# A helical minibinder against cyclic pyranopterin monophosphate synthase

The starting design is a 75-residue minibinder whose three helices gather around a helix of its target, cyclic pyranopterin monophosphate synthase.

Target sequence: MPDQHEGGGRLTHVDESGAARMVDVGDKPVTTRTAAASGRVLVSPAVVELLRGEGVPKGDALAVARIAGIMGAKQTPSLVPLCHPLAISGVTVDLEVTDESVDIVATVRTTDRTGVEMEALTAVSVAALTVVDMVKAVDKGAVITDVRVESKSGGRSGDWAR

Starting design: GEEEERERRRNQRLLFRLLVEFFELLRGPKAGLGVTDEDIEATLKKIEAVILKLPAEDLLRVFRAAHAEVERRNQ

Folding the sequences together gives this model.
């Protein structure tokens, strides 16, 4: 039963005996699939001022985080071991500094048999980790929060958006 | 095949060069040098495109090699 409970009450990657397994996707069509995810890094006012940057180019720290997120998306099966390896055809990672946070949005696209929501979540998560690493000397209390899927499309169950 | 391996190596070298350029831009912004946010974004878009052409296992090694090269140049 390869597509046993889309939207149902059973855990993904767990068979009827409760054992972990990768979901069989062999009978699913190859389609163009996208997913978007978002997350936030809550930061101190001192960090916000630095990132908006009198005398610091505003893209420097965030540019490294952007690259890290894209690399992270491609590493998803190495990090989330029951996810299928996928050939990602597009990734964007955008970061915006607000009055209290760095807000991150990632969009991932593939042509394959499974969706890319885990790749989008991984991109956001790795970008967020990189932001924390970049700011930790100034703000040891930064908080990664609100990491979530925002939308997905192209799957058998249809499109979804938050 | 052999041609795909040649392209992979070309893309590794291209990514290395682009990352060195990117890290140099981050290390040495000077008033009056003409480096703009648009210049940084253009370099990032090229980096992103090349990252998508490479297997994931190449990326960290190339990134670290480029960063180490810039560190060596600026010490």
């Amino acid at each position: 039963m390869p597509d046993q409970h889309e939207g149902g009450g059973r855990l993904t990657h767990v068979d009827e005996s409760g054992a972990a397994r990768m979901v069989d996707v062999g009978d699913k069509p190859v389609t163009t699939r996208t997913a978007a995810a978002s997350g936030r890094v809550l930061v101190s006012p001192a960090v916000v001022e630095l990132l908006r940057g009198e005398g610091v180019p505003k893209g420097d720290a965030l540019a490294v985080a952007r690259i890290a997120g894209i690399m992270g998306a491609k590493q998803t099966p190495s990090l989330v071991p029951l996810c299928h390896p996928l050939a990602i055809s597009g990734v964007t990672v955008d970061l915006e500094v607000t009055d209290e946070s760095v807000d991150i949005v990632a969009t991932v696209r593939t042509t394959d048999r499974t969706g890319v929501e885990m790749e989008a979540l991984t991109a956001v998560s790795v970008a967020a980790l990189t932001v924390v690493d970049m700011v930790k000397a100034v703000d040891k209390g930064a908080v990664i929060t609100d990491v979530r899927v925002e939308s997905k499309s192209g799957g058998r169950s249809g499109d979804w958006a938050r | 095949g052999e041609e795909e391996e040649r392209e992979r190596r070309r893309n590794q070298r291209l990514l290395f060069r682009l990352l060195v350029e990117f890290f140099e831009l981050l290390r040495g912004p000077k008033a009056g040098l003409g480096v703009t946010d648009e210049d940084i974004e253009a370099t990032l878009k090229k980096i992103e495109a090349v990252i998508l052409k490479l297997p994931a296992e190449d990326l960290l090694r190339v990134f670290r090699a480029a960063h180490a090269e810039v560190e060596r140049r600026n010490q």

The binder's Phe22, Leu44, Ile47 and Phe63 cover a hydrophobic strip formed by the target's Ala63, Val64, Ile67 and Met71. Alongside it, binder Glu41 and Glu48 pair with target Arg66, while the turn into helix 3 meets target Lys74 and Gln75.

All structures and changes in binding described here are computed, not measured. Each candidate is compared with the parent sequence, the best design so far, and an edit is carried forward only where stated.

## Around target Lys74

L59Y puts a tyrosine in binder helix 3, where Leu59 rests against target Met71 and Lys74. The predicted loss is large. No reliable pose emerges, perhaps because the ring is too bulky for this spot.

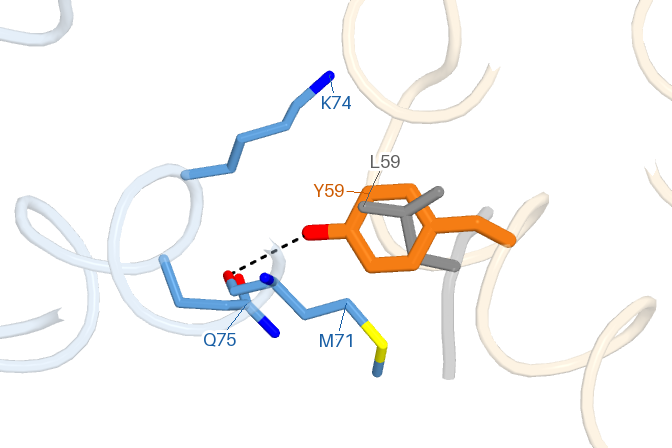
L59Y, with the old side chain in gray, the new one in orange, and target Met71, Lys74 and Gln75 in blue. Here and below, any dashes link polar atoms that lie close in one sampled model; the text follows the consensus of the predictions, so the two can differ.

L52Y enlarges a helix 2 leucine that only grazes target Lys74 and the stretch from Ile88 to Val91. The candidate ranks far worse. Its placement is uncertain, but those light contacts may leave less room than they suggest.

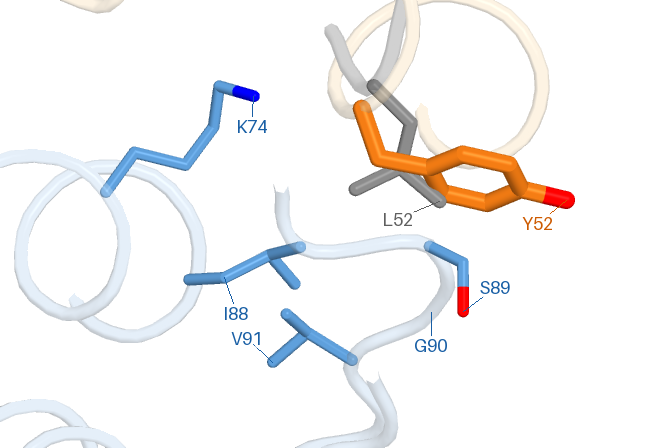
L52Y beside target Lys74 and Ile88 through Val91.

L52A trims the same lightly touching leucine to a methyl group. Predicted affinity decreases, again without a dependable pose. With both tyrosine and alanine behind it, leucine seems about the size this site accommodates.

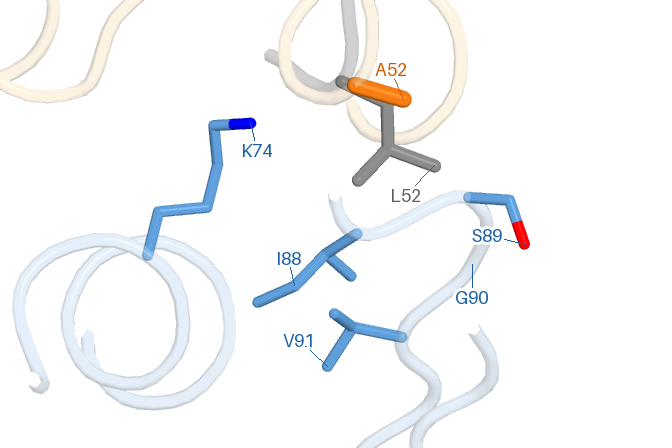
L52A beside target Lys74 and Ile88 through Val91.

## Along the target helix

I47R introduces a charge where the binder's Ile47, in helix 2, lies against target Ile67. This is computed to be strongly unfavorable. The complex cannot be placed with confidence; burying arginine against a hydrophobic surface is a plausible cost.

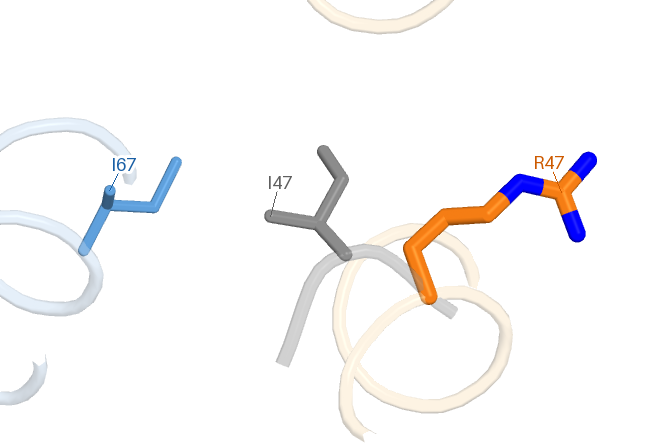
I47R next to target Ile67.

E48D shortens the binder glutamate that forms a salt bridge with target Arg66 and leans on Ile70. The result is a large predicted loss, with no trustworthy pose. Since the charge is unchanged, lost reach or aspartate's weaker preference for helices may be responsible.

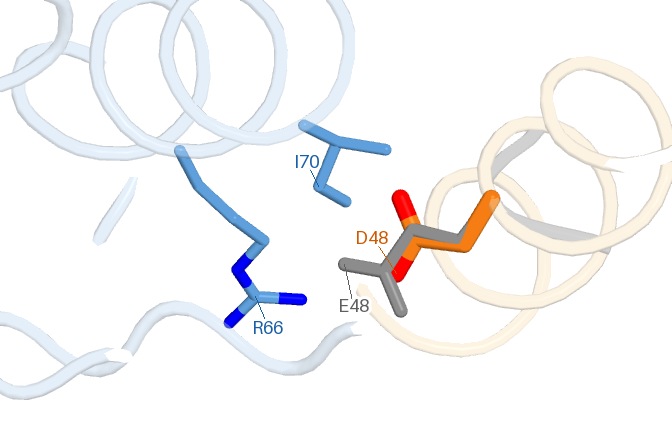
E48D with target Arg66 and Ile70.

L59D places an acid at the leucine touching target Met71 and Lys74. Predicted affinity increases, and the edit enters the parent sequence. Asp59 keeps the Met71 contact and adds a salt bridge to Lys74, the likely source of the gain. Nearby, binder Ile51 gains a backbone hydrogen bond to Lys74, and binder Leu52 and Leu60 reach target Gly90 and Met71, respectively. In exchange, binder Phe22, Ala56 and Phe63 lose their respective contacts with target Val64, Gln75 and Met71.

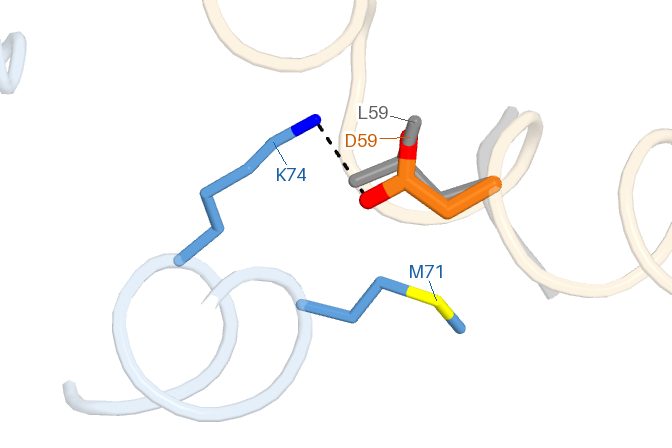
L59D with target Met71 and Lys74.

## The rim of the interface

L26M lengthens a helix 1 residue that touches target Gly59 and Asp60. The ranking is essentially unchanged. Methionine also reaches target Ala63, and binder Asp59 settles against target Lys74, but the added contact apparently counts for little.

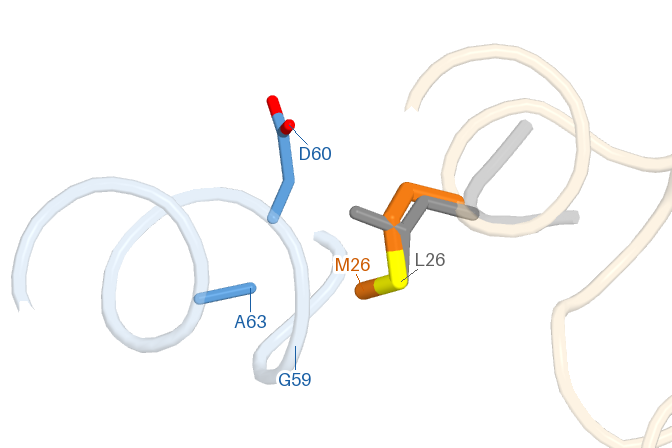
L26M near target Gly59, Asp60 and Ala63.

E57D shortens a helix 3 glutamate that just brushes target Gln75. Predicted affinity holds steady. Asp57 makes a hydrogen bond to Gln75, while target Met71 trades binder Leu60 for Ile51 and Phe63. Competition from water may limit the new bond's value.

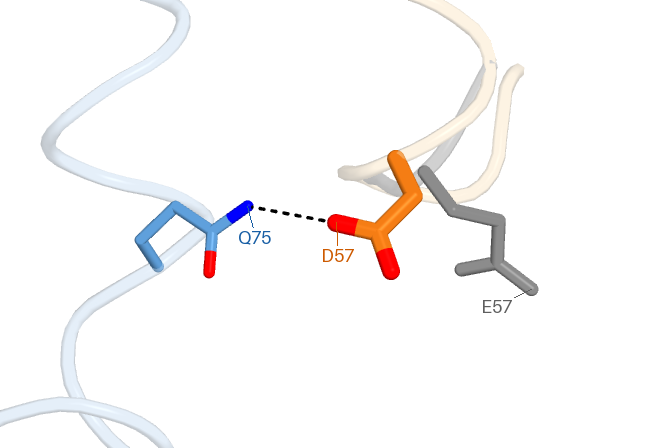
E57D beside target Gln75.

E41R reverses the charge of a helix 2 glutamate paired with target Arg66. The edit is computed to be neutral. The salt bridge gives way to neighboring positive charges, and binder Ile51 loses its packing against target Lys74, so this bridge appears dispensable.

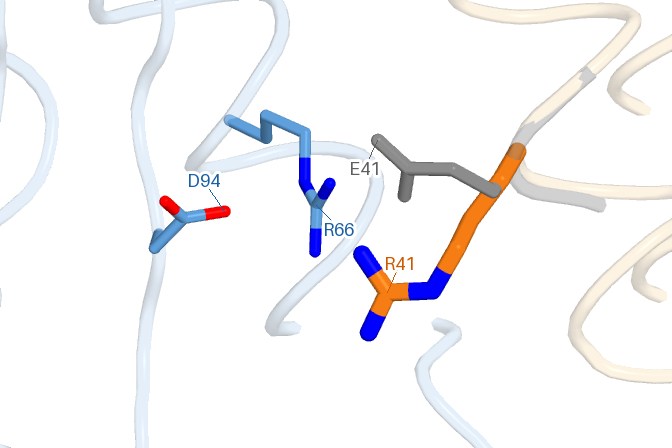
E41R with target Arg66 and Asp94.

K30L replaces a helix 1 lysine lying against target Pro57. Predicted affinity decreases sharply, and the binder finds no convincing pose. Lysine's length or charge may matter, though the Pro57 contact alone does not explain so large an effect.

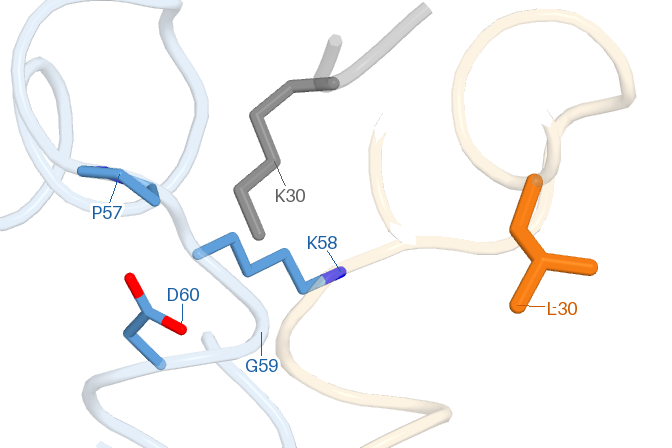
K30L, laid onto the parent's pose, near target Pro57 through Asp60.

## Binder helix 2

E48L removes the charge from a glutamate that, in the current parent sequence, contacts target Ile70 and Val91. It ranks worse. Leu48 retains Ile70 but not Val91. Taken with E48D, this suggests the position uses both glutamate's length and its polar tip.

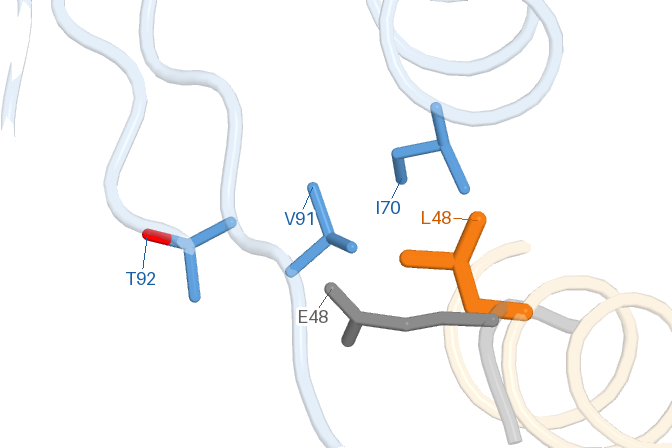
E48L with target Ile70, Val91 and Thr92.

T43V swaps a hydroxyl for a methyl on a binder residue with no consistent target contact. It brings a predicted gain and is carried forward. Val43 makes no steady contact either, although binder Ile51 shifts its packing from target Lys74 to Met71. The contacts offer no direct explanation; valine might improve packing within the binder.

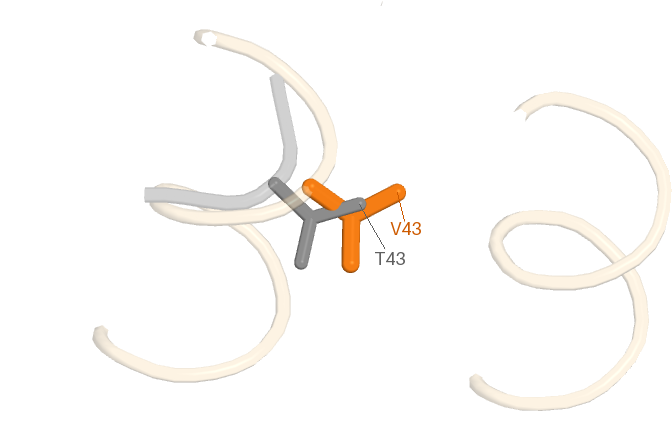
T43V, with no target residue close enough to draw.

K45E reverses the charge of a binder lysine that has no lasting hold on the target. The candidate ranks level with the parent sequence. Glu45 finds no partner either, which probably explains the indifference.

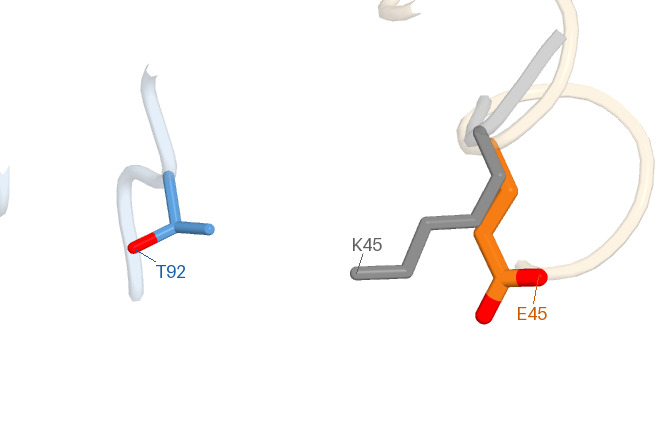
K45E near target Thr92.

A42E adds an acid at binder Ala42, also out of regular contact with the target. There is no appreciable predicted change. Glu42 stays clear of the target, presumably in solvent.

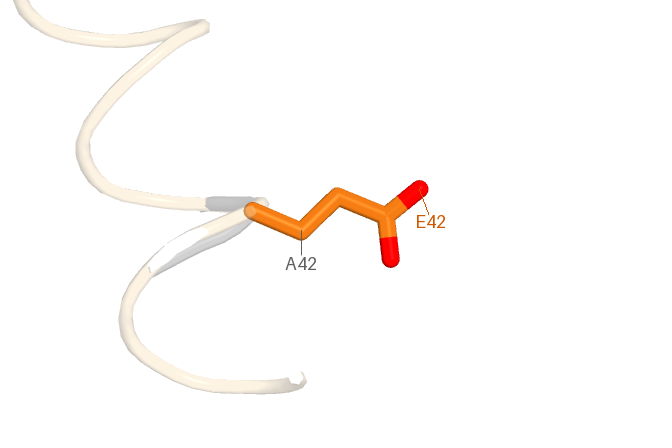
A42E, with no target residue within drawing range.

## Facing target Asp60

P29R replaces a helix 1 proline that makes no persistent target contact. The edit is computed to be favorable and joins the parent sequence. Arg29 lies against target Asp60 and forms a salt bridge with it. That pairing probably helps, and removing a proline from a helix may contribute too.

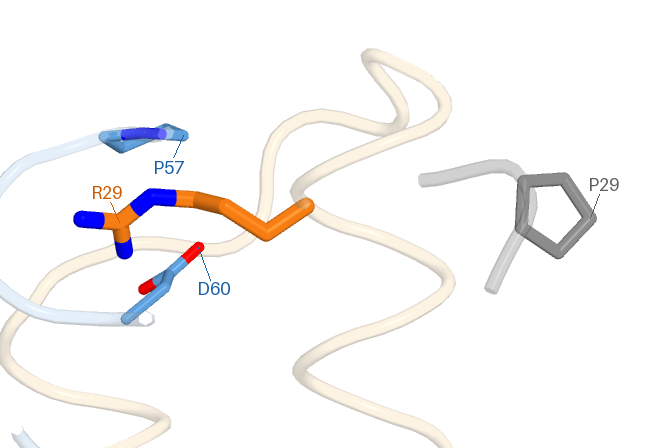
P29R, with the old binder laid onto the new pose, near target Pro57 and Asp60.

L26N puts a polar amide in place of the binder leucine touching target Asp60. A predicted loss follows. Asn26 only skims target Asp60 and Ala63, and binder Phe22 loses contact with target Val64. Since methionine is tolerated, the position seems to prefer a sizeable nonpolar side chain.

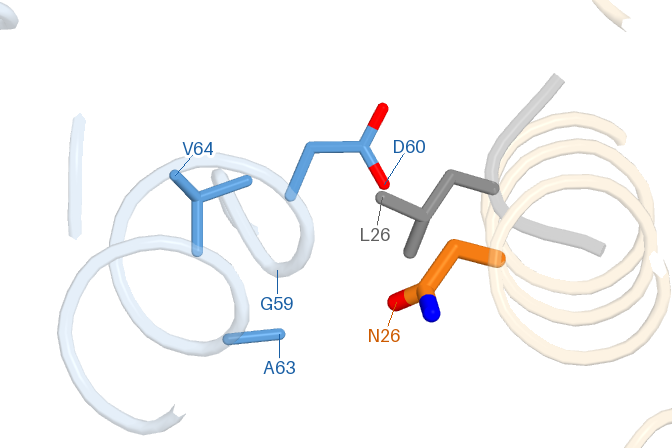
L26N with target Gly59, Asp60, Ala63 and Val64.

## Target Lys74 and the hydrophobic strip

D59H replaces the binder aspartate that touches target Met71 and pairs with Lys74. This candidate ranks worse. His59 touches both residues but lacks the salt bridge, supporting the inference that negative charge matters here. The backbone hydrogen bond to Lys74 moves from binder Ile51 to Leu52, binder Ile47 gains contact with target Ile67, and binder Leu60 leaves Met71.

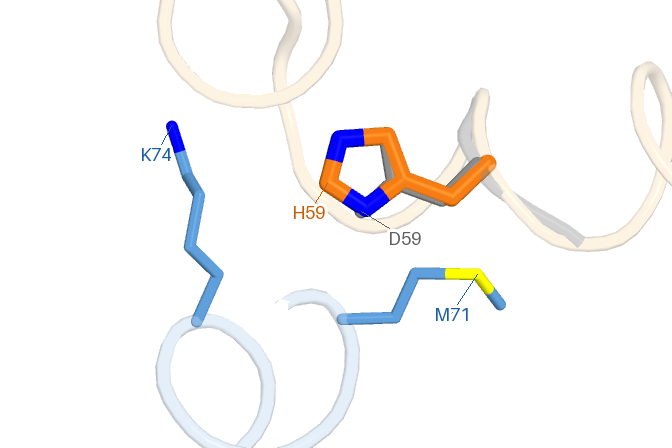
D59H with target Met71 and Lys74.

I51E puts an acid at binder Ile51, whose side chain meets target Met71 and whose backbone bonds to Lys74. Predicted affinity decreases greatly. Glu51 keeps both interactions and even adds a salt bridge to Lys74, while binder Asp59 stops packing against that lysine. Partly burying another acid near Asp59 may cost more than the bridge returns.

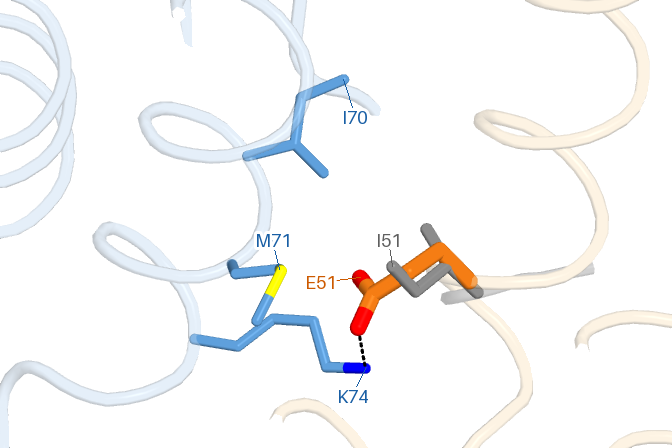
I51E with target Ile70, Met71 and Lys74.

F22L shrinks the helix 1 residue spanning target Ala63, Val64 and Ile67. The ranking stays about the same. Leu22 keeps only a glancing contact with Ile67, so the contacts do not account for this tolerance.

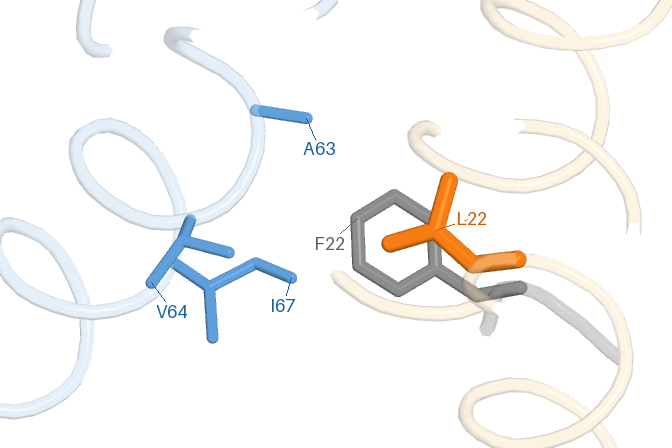
F22L with target Ala63, Val64 and Ile67.

## What the target wants

The best design carries L59D, T43V and P29R. It ranks far better than the start, and its interface is predicted with confidence.

Final sequence: GEEEERERRRNQRLLFRLLVEFFELLRGRKAGLGVTDEDIEAVLKKIEAVILKLPAEDDLRVFRAAHAEVERRNQ

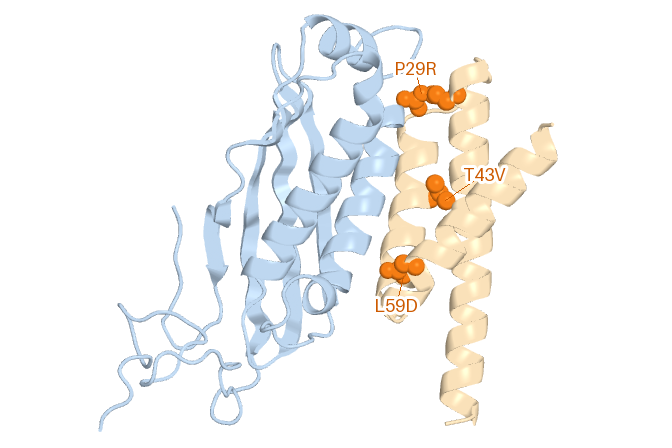
The final complex, with the target pale blue, the binder pale orange and side chains that differ from the start as orange spheres.

The predictions favor a binder with a nonpolar face over target Ala63, Val64, Ile67 and Met71, and a complementary charge at each end: binder Arg29 for target Asp60, and binder Asp59 for target Lys74. That lysine also takes backbone hydrogen bonds from binder Ile51 and Leu54.

Elsewhere on the binder, they favor isoleucine at 47 and 51, leucine at 52, leucine or methionine at 26, glutamate at 48 and lysine at 30, with valine at 43 apparently helping indirectly. Positions 22, 41, 42, 45 and 57 tolerate the edits tried.

They disfavor arginine at 47, glutamate at 51, aromatic rings at 52 or 59, leucine at 30 or 48, and the shorter side chains tried at 26, 48 and 52. An added salt bridge is not enough for a predicted gain: acids at 51 and 59 both reach target Lys74, yet only the one at 59 is computed to be favorable.